# An antibody Fv against ribosomal protein bL21

The binder covered a surface of bL21 where hydrophobic side chains on several strands lay beside the amino terminus and loops carrying charged residues. This protein belongs to the large ribosomal subunit, and the sequence, from the Terrabacteria group, may represent a single domain.

Target: MFAIIETGGKQILVKEGQTIFIEKIEGQEGSTVKFDKVLLVGEKIGKPYLEKAYVEGVIQKQGKSKKIIVYRHNAKSTHKRKLGHRQPYTRVEVKKIVG

Starting Fv: VH: QVQLQQSGAELVRPGTSVKVSCKASGYTSKVNMIQWIKQRPGQGLEWIGVIVLLYGVGDYNANFKGKATLTADKSSSIVYMQLSSLTSDDSAVYFCARLTDTEDFYNDYWGQGTTLTVSS VL: DVVMTQTPLSLPVSLGDQASISCSSSQSLLTYSGNINLHWYLQKPGQSPKLLIYKVSNRASGVPDRFSGSGSGTYFTLKISRVEAEDLGVYFCSQNTKQPETFGGGTKLEIK

Here is the predicted structure of the unmutated complex.
Amino acid sequence: MFAIIETGGKQILVKEGQTIFIEKIEGQEGSTVKFDKVLLVGEKIGKPYLEKAYVEGVIQKQGKSKKIIVYRHNAKSTHKRKLGHRQPYTRVEVKKIVG
Amino acid sequence: QVQLQQSGAELVRPGTSVKVSCKASGYTSKVNMIQWIKQRPGQGLEWIGVIVLLYGVGDYNANFKGKATLTADKSSSIVYMQLSSLTSDDSAVYFCARLTDTEDFYNDYWGQGTTLTVSS
Amino acid sequence: DVVMTQTPLSLPVSLGDQASISCSSSQSLLTYSGNINLHWYLQKPGQSPKLLIYKVSNRASGVPDRFSGSGSGTYFTLKISRVEAEDLGVYFCSQNTKQPETFGGGTKLEIK
């Protein structure tokens, strides 16, 4: 069984046993999380969500992505200001899809 | 009645990009999961990724992140795969296939394949 | 990734022979729901793969009953009771229990 969930403003395709990388959510490594913003389960399509559907997973890691360079434009300058940024993420193993 | 029609063979130079299409027809379902699978001569099959045509949402084999980009045009029922920074290792036959949207997770219909040749 | 190992790589046969192809996985393919997403495909020369057996033992529509699949855990077998000329080609097992989907290296069924 597969589903599309919405978390961190992104739509993510998931299936049972899959590891996903999402925008950071609260929780300790090893704890269970529930995703109740479900757009799709199999052939069932939400409007926009399937109210009785949810996805459960286990948090495996709270981390930060590789460093990226963020350019900011100042008014009328030939120099781009360079910022290092690492996006926080949560790694989750999908355990159960209920739809 | 279900058909997956792929775009024709491509001969391209290293360092360029190519976009392959897969048009789905004959479906009554609104949800289509389309996978892309690579086969090099004398080698096995390698999964590239999947896209849900209705939403344009997908996922990739880690080996193809940065190499392949899947997009969808749901109004025409076409899925595209773009391959970037081409090398001779990208020379292969590429299949699109429909993944069942049930718990079975098998490829029940396959496109005819698109041969890509990257000449060095 | 789940590694799928197929044996033999080449299987020469005479028409009418029984043929047996084995596939093993580096990890269990059992889902929490109790499904085993182990599938078999046949690819004839110049053609795309075609589904033969899904979920270990279920024949796809139009597949003759001389094809049978069995197995559990990490070891699976495809058998052809009486090989016909139309059965020649390359057989692949696949797993789609765990992402990424992975395939065995193939078994070429060919005439001696």

Numbering runs sequentially along each chain, without an antibody numbering scheme. All structures were computed, and every binding outcome is a prediction from the modelled interface, not a measurement. Each trial was compared with the parent, the best design up to that point.

## Heavy-chain CDR-H1 and CDR-H2

Trial 1 made heavy-chain M33F, replacing a methionine that lay against target Phe2 and Leu13. For the complex, this was predicted to be an affinity-enhancing change. The new ring kept the Phe2 contact but not Leu13, and heavy-chain Thr102 gained a backbone hydrogen bond with target Met1. A rigid aromatic probably suited Phe2 better than a flexible chain did. This design became the parent.

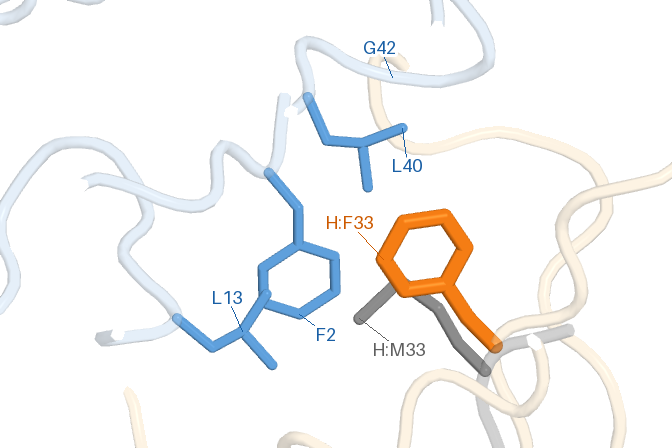
Heavy-chain M33F, with the old side chain gray, the new one orange, and target Phe2, Leu13, Leu40 and Gly42 blue. Dashes in these pictures mark polar contacts in a single prediction; the text goes by what most predictions agree on, which may be fewer bonds.

Trial 2 made heavy-chain G58A, where the glycine only grazed target Leu13. With this mutation, predicted binding held steady, and the parent stayed. Alanine found no lasting contact, suggesting a peripheral position. Heavy-chain Val57 reached target Ile4, while the Thr102 hydrogen bond disappeared at no evident net cost.

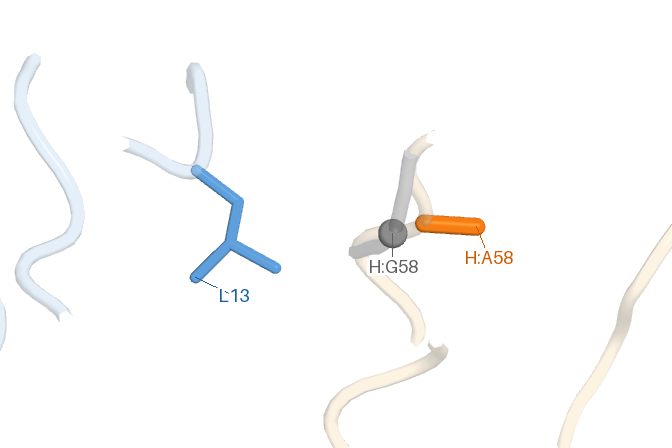
Heavy-chain G58A beside target Leu13.

Trial 3 made heavy-chain V57H, at a valine resting on target Gln11 and Leu13. This left the Fv a far weaker binder in the prediction. Histidine touched Ile4 and hydrogen-bonded to Gln11, but gave up Leu13. The polar bond apparently could not repay the loss of close hydrophobic packing.

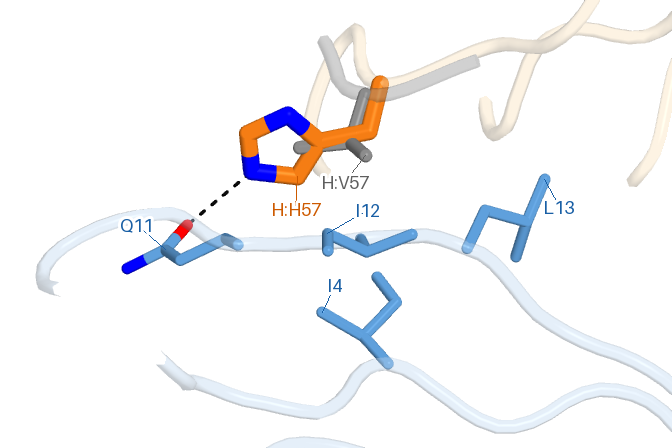
Heavy-chain V57H among target Ile4, Gln11, Ile12 and Leu13.

Trial 4 made heavy-chain Y55L. The tyrosine contacted target Ile4 and Leu40 and hydrogen-bonded to the backbone of Leu39. Were the binder to take on this mutation, the expected result would be a loss of binding. Leucine still reached Ile4 and Leu40 but could make no such bond. Either the hydroxyl or the broad ring might have been what was missed.

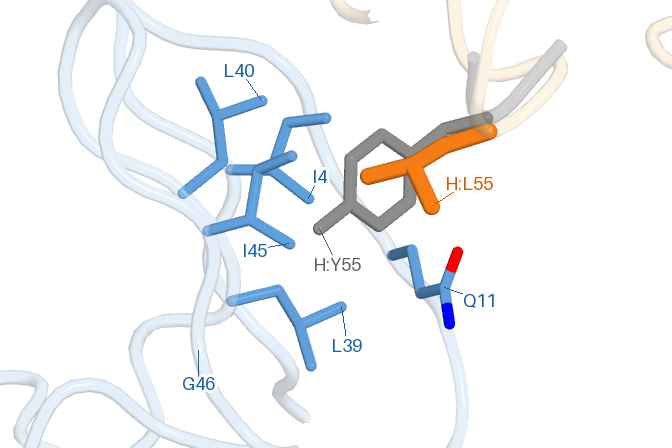
Heavy-chain Y55L with target Ile4, Gln11, Leu39, Leu40, Ile45 and Gly46.

## Light-chain loops and neighboring CDR-H2

Trial 5 made light-chain T97W, at a threonine that brushed target Lys15 and Glu16. The variant was modelled as affinity-neutral and was not kept. Tryptophan engaged those residues no more closely, so its bulk probably went unused. Heavy-chain Val57 gained target Ile12, while hydrogen bonds from heavy-chain Thr102 to Met1 and light-chain Ser33 to Glu16 were lost.

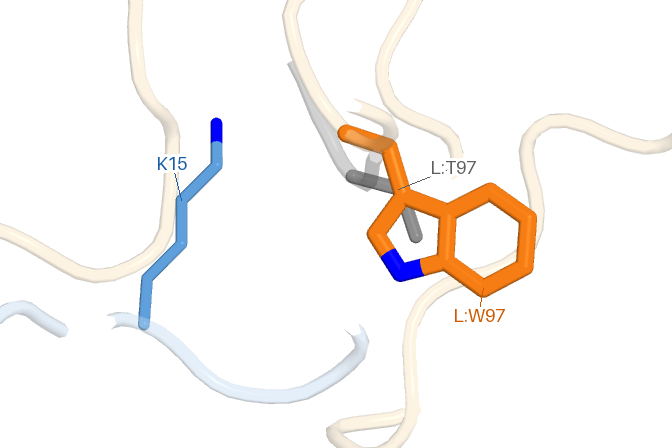
Light-chain T97W near target Lys15.

Trial 6 combined heavy-chain D59N + light-chain T97S. The aspartate hydrogen-bonded to target Gln18, and the threonine lay at the fringe of Lys15 and Glu16. With this pair, predicted binding weakened. The Fv adopted a different pose, with Asn59 bonding to the backbone of target Leu13 and Ser97 making a backbone bond with Thr19. Losing the Gln18 link may have mattered, but the shift prevented a residue-by-residue explanation.

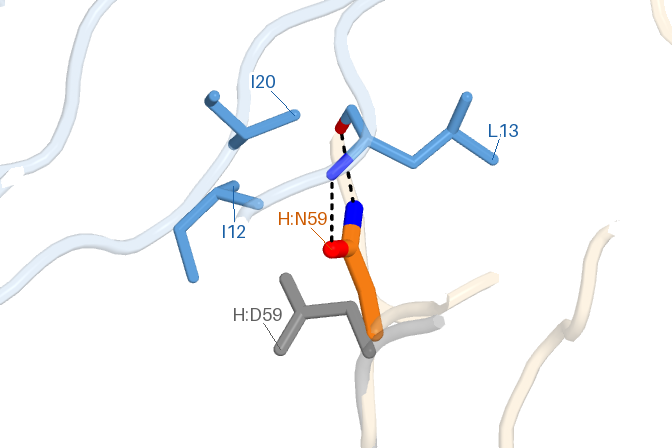
Heavy-chain D59N with target Ile12, Leu13 and Ile20, the old binder laid onto the new pose.

Trial 7 combined heavy-chain V52I + light-chain N96T. The valine sat against target Leu13, and the asparagine held target Lys15 through two kinds of hydrogen bond, one involving backbone. The pair left the Fv a much weaker predicted binder. Ile52 added Ile4, and light-chain Gln99 bonded to target Gln18, but Thr96 retained only the backbone bond. The lost Lys15 bond or crowding by isoleucine could have been responsible.

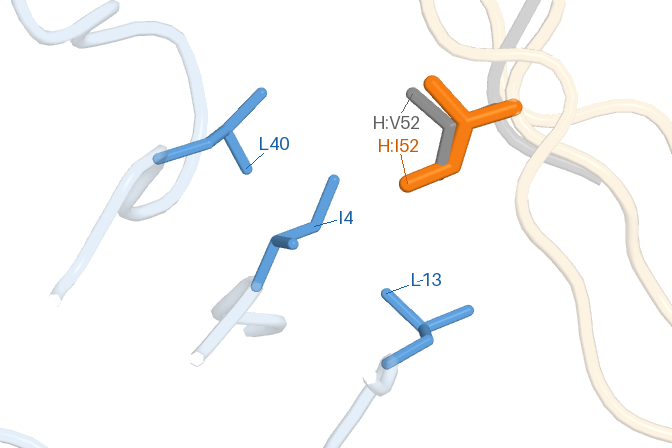
Heavy-chain V52I with target Ile4, Leu13 and Leu40.

Trial 8 combined light-chain Y32F + N96L. In the parent, Tyr32 leaned on target Lys95 and hydrogen-bonded to it, while Asn96 held Lys15. Adopting both was expected to cost binding. Phe32 had no stable contact, Leu96 kept only the backbone bond, and light-chain Ser33 let go of Glu16. Light-chain Thr97 gained a backbone bond to Lys15, but removing two polar groups probably suited this charged edge poorly.

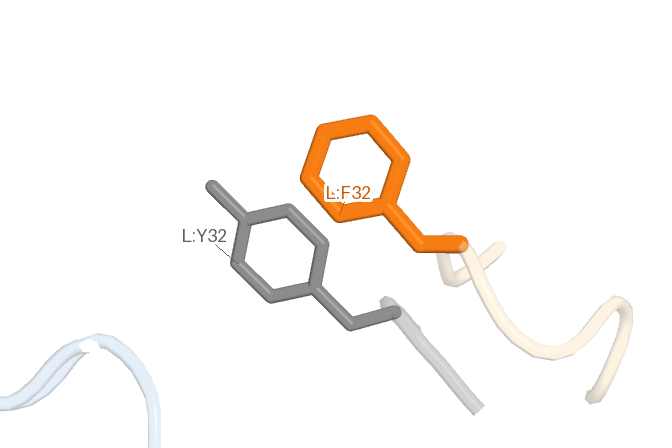
Light-chain Y32F, the old binder laid onto the new pose, with no target residue close enough to draw.

## Heavy-chain loops around the hydrophobic patch

Trial 9 made heavy-chain G58H, again at the glycine skimming target Leu13. The change was computed to be affinity-neutral, and the parent stayed. Like alanine, histidine made no persistent contact, with Val57 gaining Ile4 and the Thr102 bond lapsing. The position seemed to have room for side chains without using them.

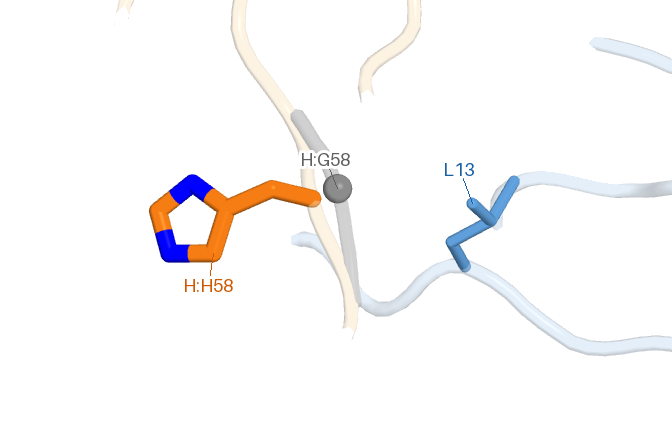
Heavy-chain G58H beside target Leu13.

Trial 10 combined heavy-chain F33M + L54M, at residues touching target Phe2 and Ile45, respectively. With both methionines, modelled binding weakened. Met33 contacted Phe2 and Leu13, as it had originally, and Met54 kept Ile45. Undoing the mutation from trial 1 could account for the decline, so the effect of L54M remained uncertain.

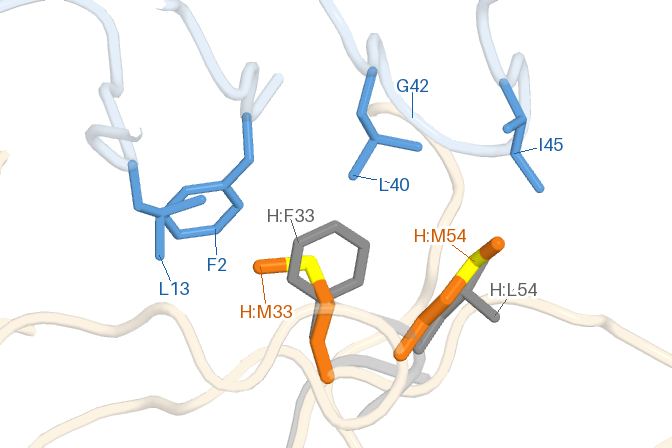
Heavy-chain F33M + L54M with target Phe2, Leu13, Leu40, Gly42 and Ile45.

Trial 11 combined heavy-chain S29Y + T100I. The serine hydrogen-bonded to target Glu43, which the threonine scarcely reached. These mutations left an equally good predicted binder and were not retained. Tyr29 lay against Glu43 without the bond, and Ile100 had no regular partner. Heavy-chain Asp101 picked up target Met1 as Thr102 lost its bond there. The exchanges may simply have balanced.

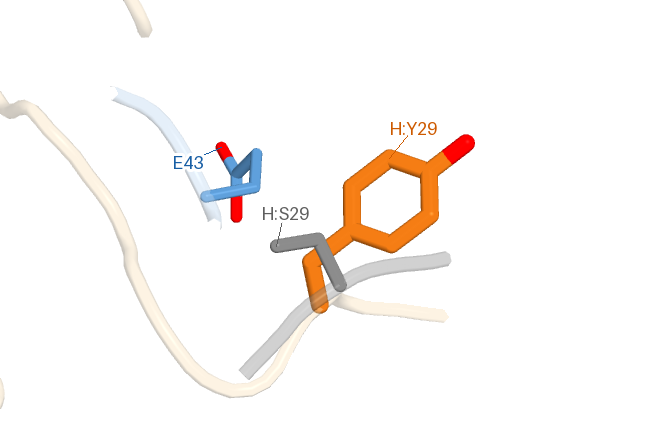
Heavy-chain S29Y beside target Glu43.

Trial 12 combined heavy-chain F33G + V50L. The phenylalanine met target Phe2, while the valine was only marginally in contact with Phe2 and Leu13. Were the Fv to carry both, a large loss of binding would be expected. Gly33 hardly reached Phe2, and heavy-chain Lys30 lost Ile45. Leu50 settled against Leu13 and heavy-chain Val52 reached Phe2, but they probably could not fill the space vacated by the ring.

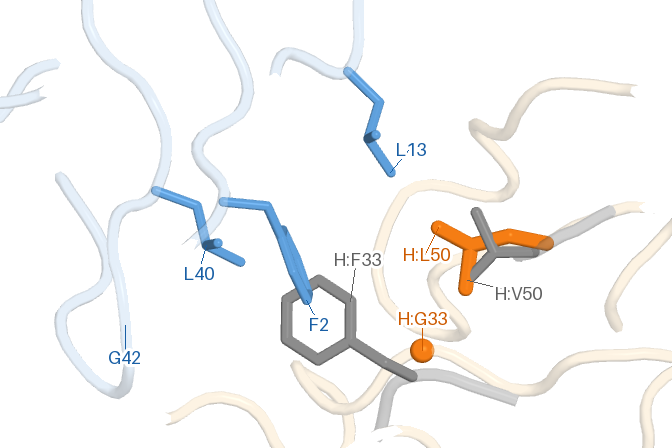
Heavy-chain F33G + V50L with target Phe2, Leu13, Leu40 and Gly42.

Trial 13 combined heavy-chain L54R + T102Y. The leucine rested on target Ile45, and the threonine touched Gly42 and shared a backbone bond with Met1. The variant was predicted to reduce affinity sharply. Arg54 and Tyr102 still met Ile45 and Gly42, but the Met1 bond went. Heavy-chain Lys30 also lost Ile45, and Val31 lost both Leu40 and Ile45. One or both larger side chains may have pushed CDR-H1 off the hydrophobic surface.

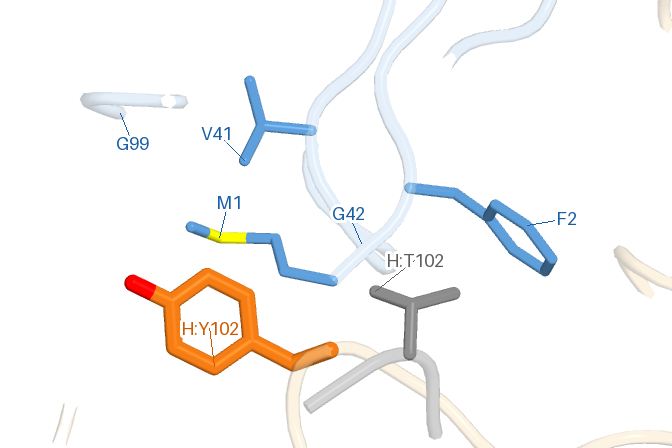
Heavy-chain T102Y with target Met1, Phe2, Val41, Gly42 and Gly99.

Trial 14 combined heavy-chain V57T + light-chain T97S. The valine contacted target Gln11 and Leu13, while the threonine lightly touched Lys15 and Glu16. With these mutations, computed binding weakened. Ser97 remained marginal, and the Thr102 bond was lost. Thr57, like histidine earlier, bonded to Gln11 and abandoned Leu13. Since threonine is about the size of valine, polarity at position 57 looked the likelier problem, although this trial did not isolate it.

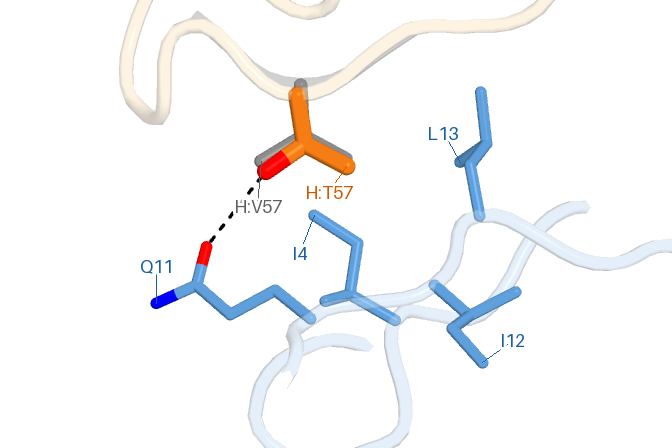
Heavy-chain V57T among target Ile4, Gln11, Ile12 and Leu13.

Trial 15 combined heavy-chain F33G + light-chain T31R, at the ring against target Phe2 and a threonine just within reach of Glu16. The pair left the Fv a far poorer binder by prediction. The complex could not be placed reliably, so new contacts could not be read. Both designs with Gly33 fared very badly, implicating the missing ring, though each carried a second mutation.

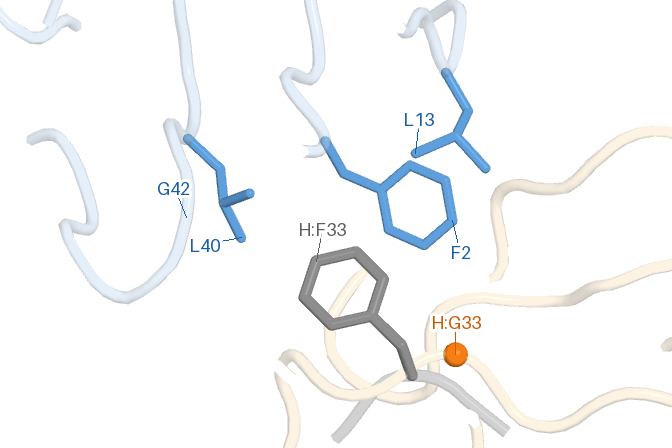
Heavy-chain F33G with target Phe2, Leu13, Leu40 and Gly42.

## CDR-H3 and adjacent loops

Trial 16 combined heavy-chain D101N + F105L. The aspartate had no steady contact in the parent, though in the starting design it lay near the like-charged target Glu43. The phenylalanine touched target Met1, Phe2 and Lys15. Taking on both was predicted to improve binding, and this design became the parent.

Asn101 nestled against Phe2 and Gly42 and hydrogen-bonded to the backbone of each. Leu105 kept Met1 and Phe2, heavy-chain Phe33 gained Leu13, and the Thr102 bond went. A neutral amide can donate hydrogen bonds and avoids repulsion from Glu43, which plausibly helped, but the smaller leucine may also have let the loop settle.

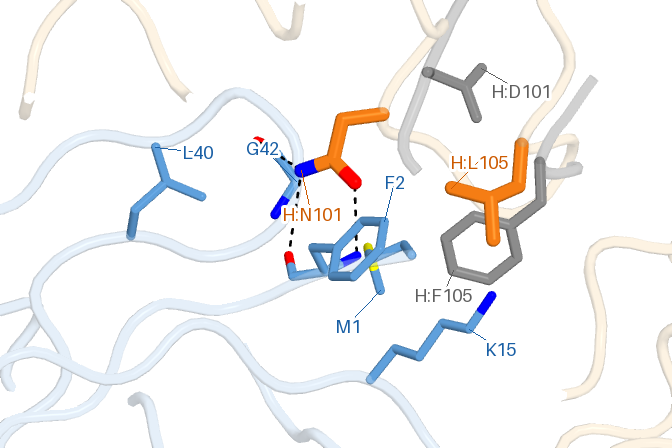
Heavy-chain D101N + F105L with target Met1, Phe2, Lys15, Leu40 and Gly42.

Trial 17 combined heavy-chain Y55F + light-chain N37Y. The tyrosine covered target Ile4, Leu39 and Leu40 and bonded to the Leu39 backbone, whereas the asparagine had no consistent partner. The variant was predicted to be affinity-neutral, and the parent stayed. Phe55 preserved the packing without the bond, and Tyr37 merely brushed target Met1. Set beside Y55L, this suggested that the ring mattered more than its hydroxyl, unless Tyr37 concealed a loss.

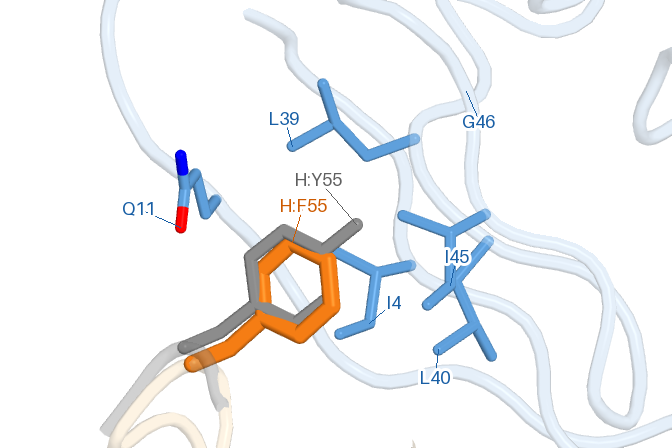
Heavy-chain Y55F with target Ile4, Gln11, Leu39, Leu40, Ile45 and Gly46.

Trial 18 combined heavy-chain G58T + T100Y. The glycine grazed target Leu13, and the threonine had no lasting contact. With this pair, predicted binding improved, and both mutations were kept. Thr58 found no steady partner and Tyr100 only skimmed Glu43, while light-chain Gln99 gained a hydrogen bond to target Lys15. These contacts did not readily explain the gain, and neither mutation could be credited alone.

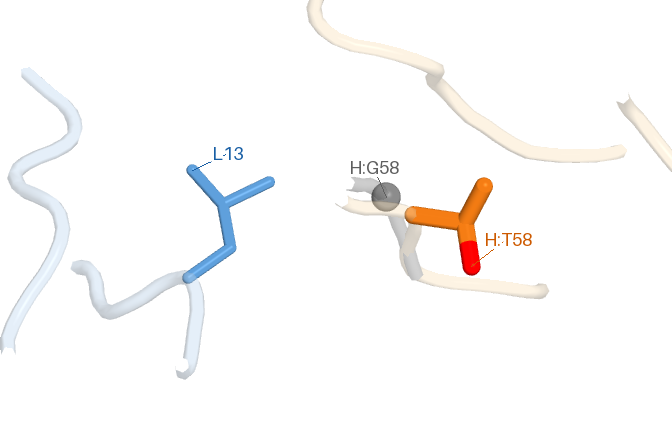
Heavy-chain G58T beside target Leu13.

## The whole interface

The best design carried heavy-chain M33F + G58T + T100Y + D101N + F105L, with the light chain unchanged. Its interface was modelled with confidence, and its predicted binding was far better than that of the starting Fv.

Final Fv: VH: QVQLQQSGAELVRPGTSVKVSCKASGYTSKVNFIQWIKQRPGQGLEWIGVIVLLYGVTDYNANFKGKATLTADKSSSIVYMQLSSLTSDDSAVYFCARLYNTEDLYNDYWGQGTTLTVSS VL: DVVMTQTPLSLPVSLGDQASISCSSSQSLLTYSGNINLHWYLQKPGQSPKLLIYKVSNRASGVPDRFSGSGSGTYFTLKISRVEAEDLGVYFCSQNTKQPETFGGGTKLEIK

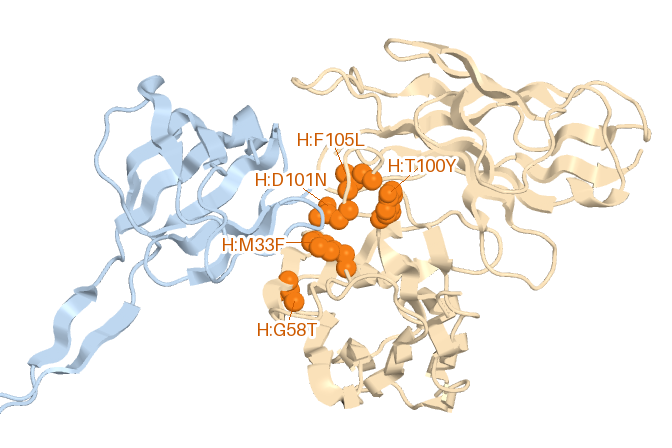
The final complex, with the target pale blue, the binder pale orange and side chains that differ from the start as orange spheres.

The predictions favored hydrophobic cover over target Phe2, Ile4, Leu13, Leu40 and Ile45. That meant aromatic rings at heavy-chain 33 and 55, a compact nonpolar residue at 57, and the existing Val31, Val52 and Leu54 around them. Near the target's amino terminus, they favored heavy-chain Asn101 together with Leu105, the amide bonding to the backbone of Phe2 and Gly42.

Along the polar edge, the favored designs kept light-chain Tyr32 and Ser33 at target Glu16, light-chain Asn96 at Lys15, and heavy-chain Asp59 at Gln18. Heavy-chain 58 and light-chain 97 tolerated bulk without a predicted gain from it.

The models argued against trading Leu13 packing for a Gln11 hydrogen bond and against leucine at heavy-chain 55. On the evidence of paired mutations, they also disfavored glycine at heavy-chain 33, arginine at 54 together with tyrosine at 102, and removal of the polar groups facing the target's lysines.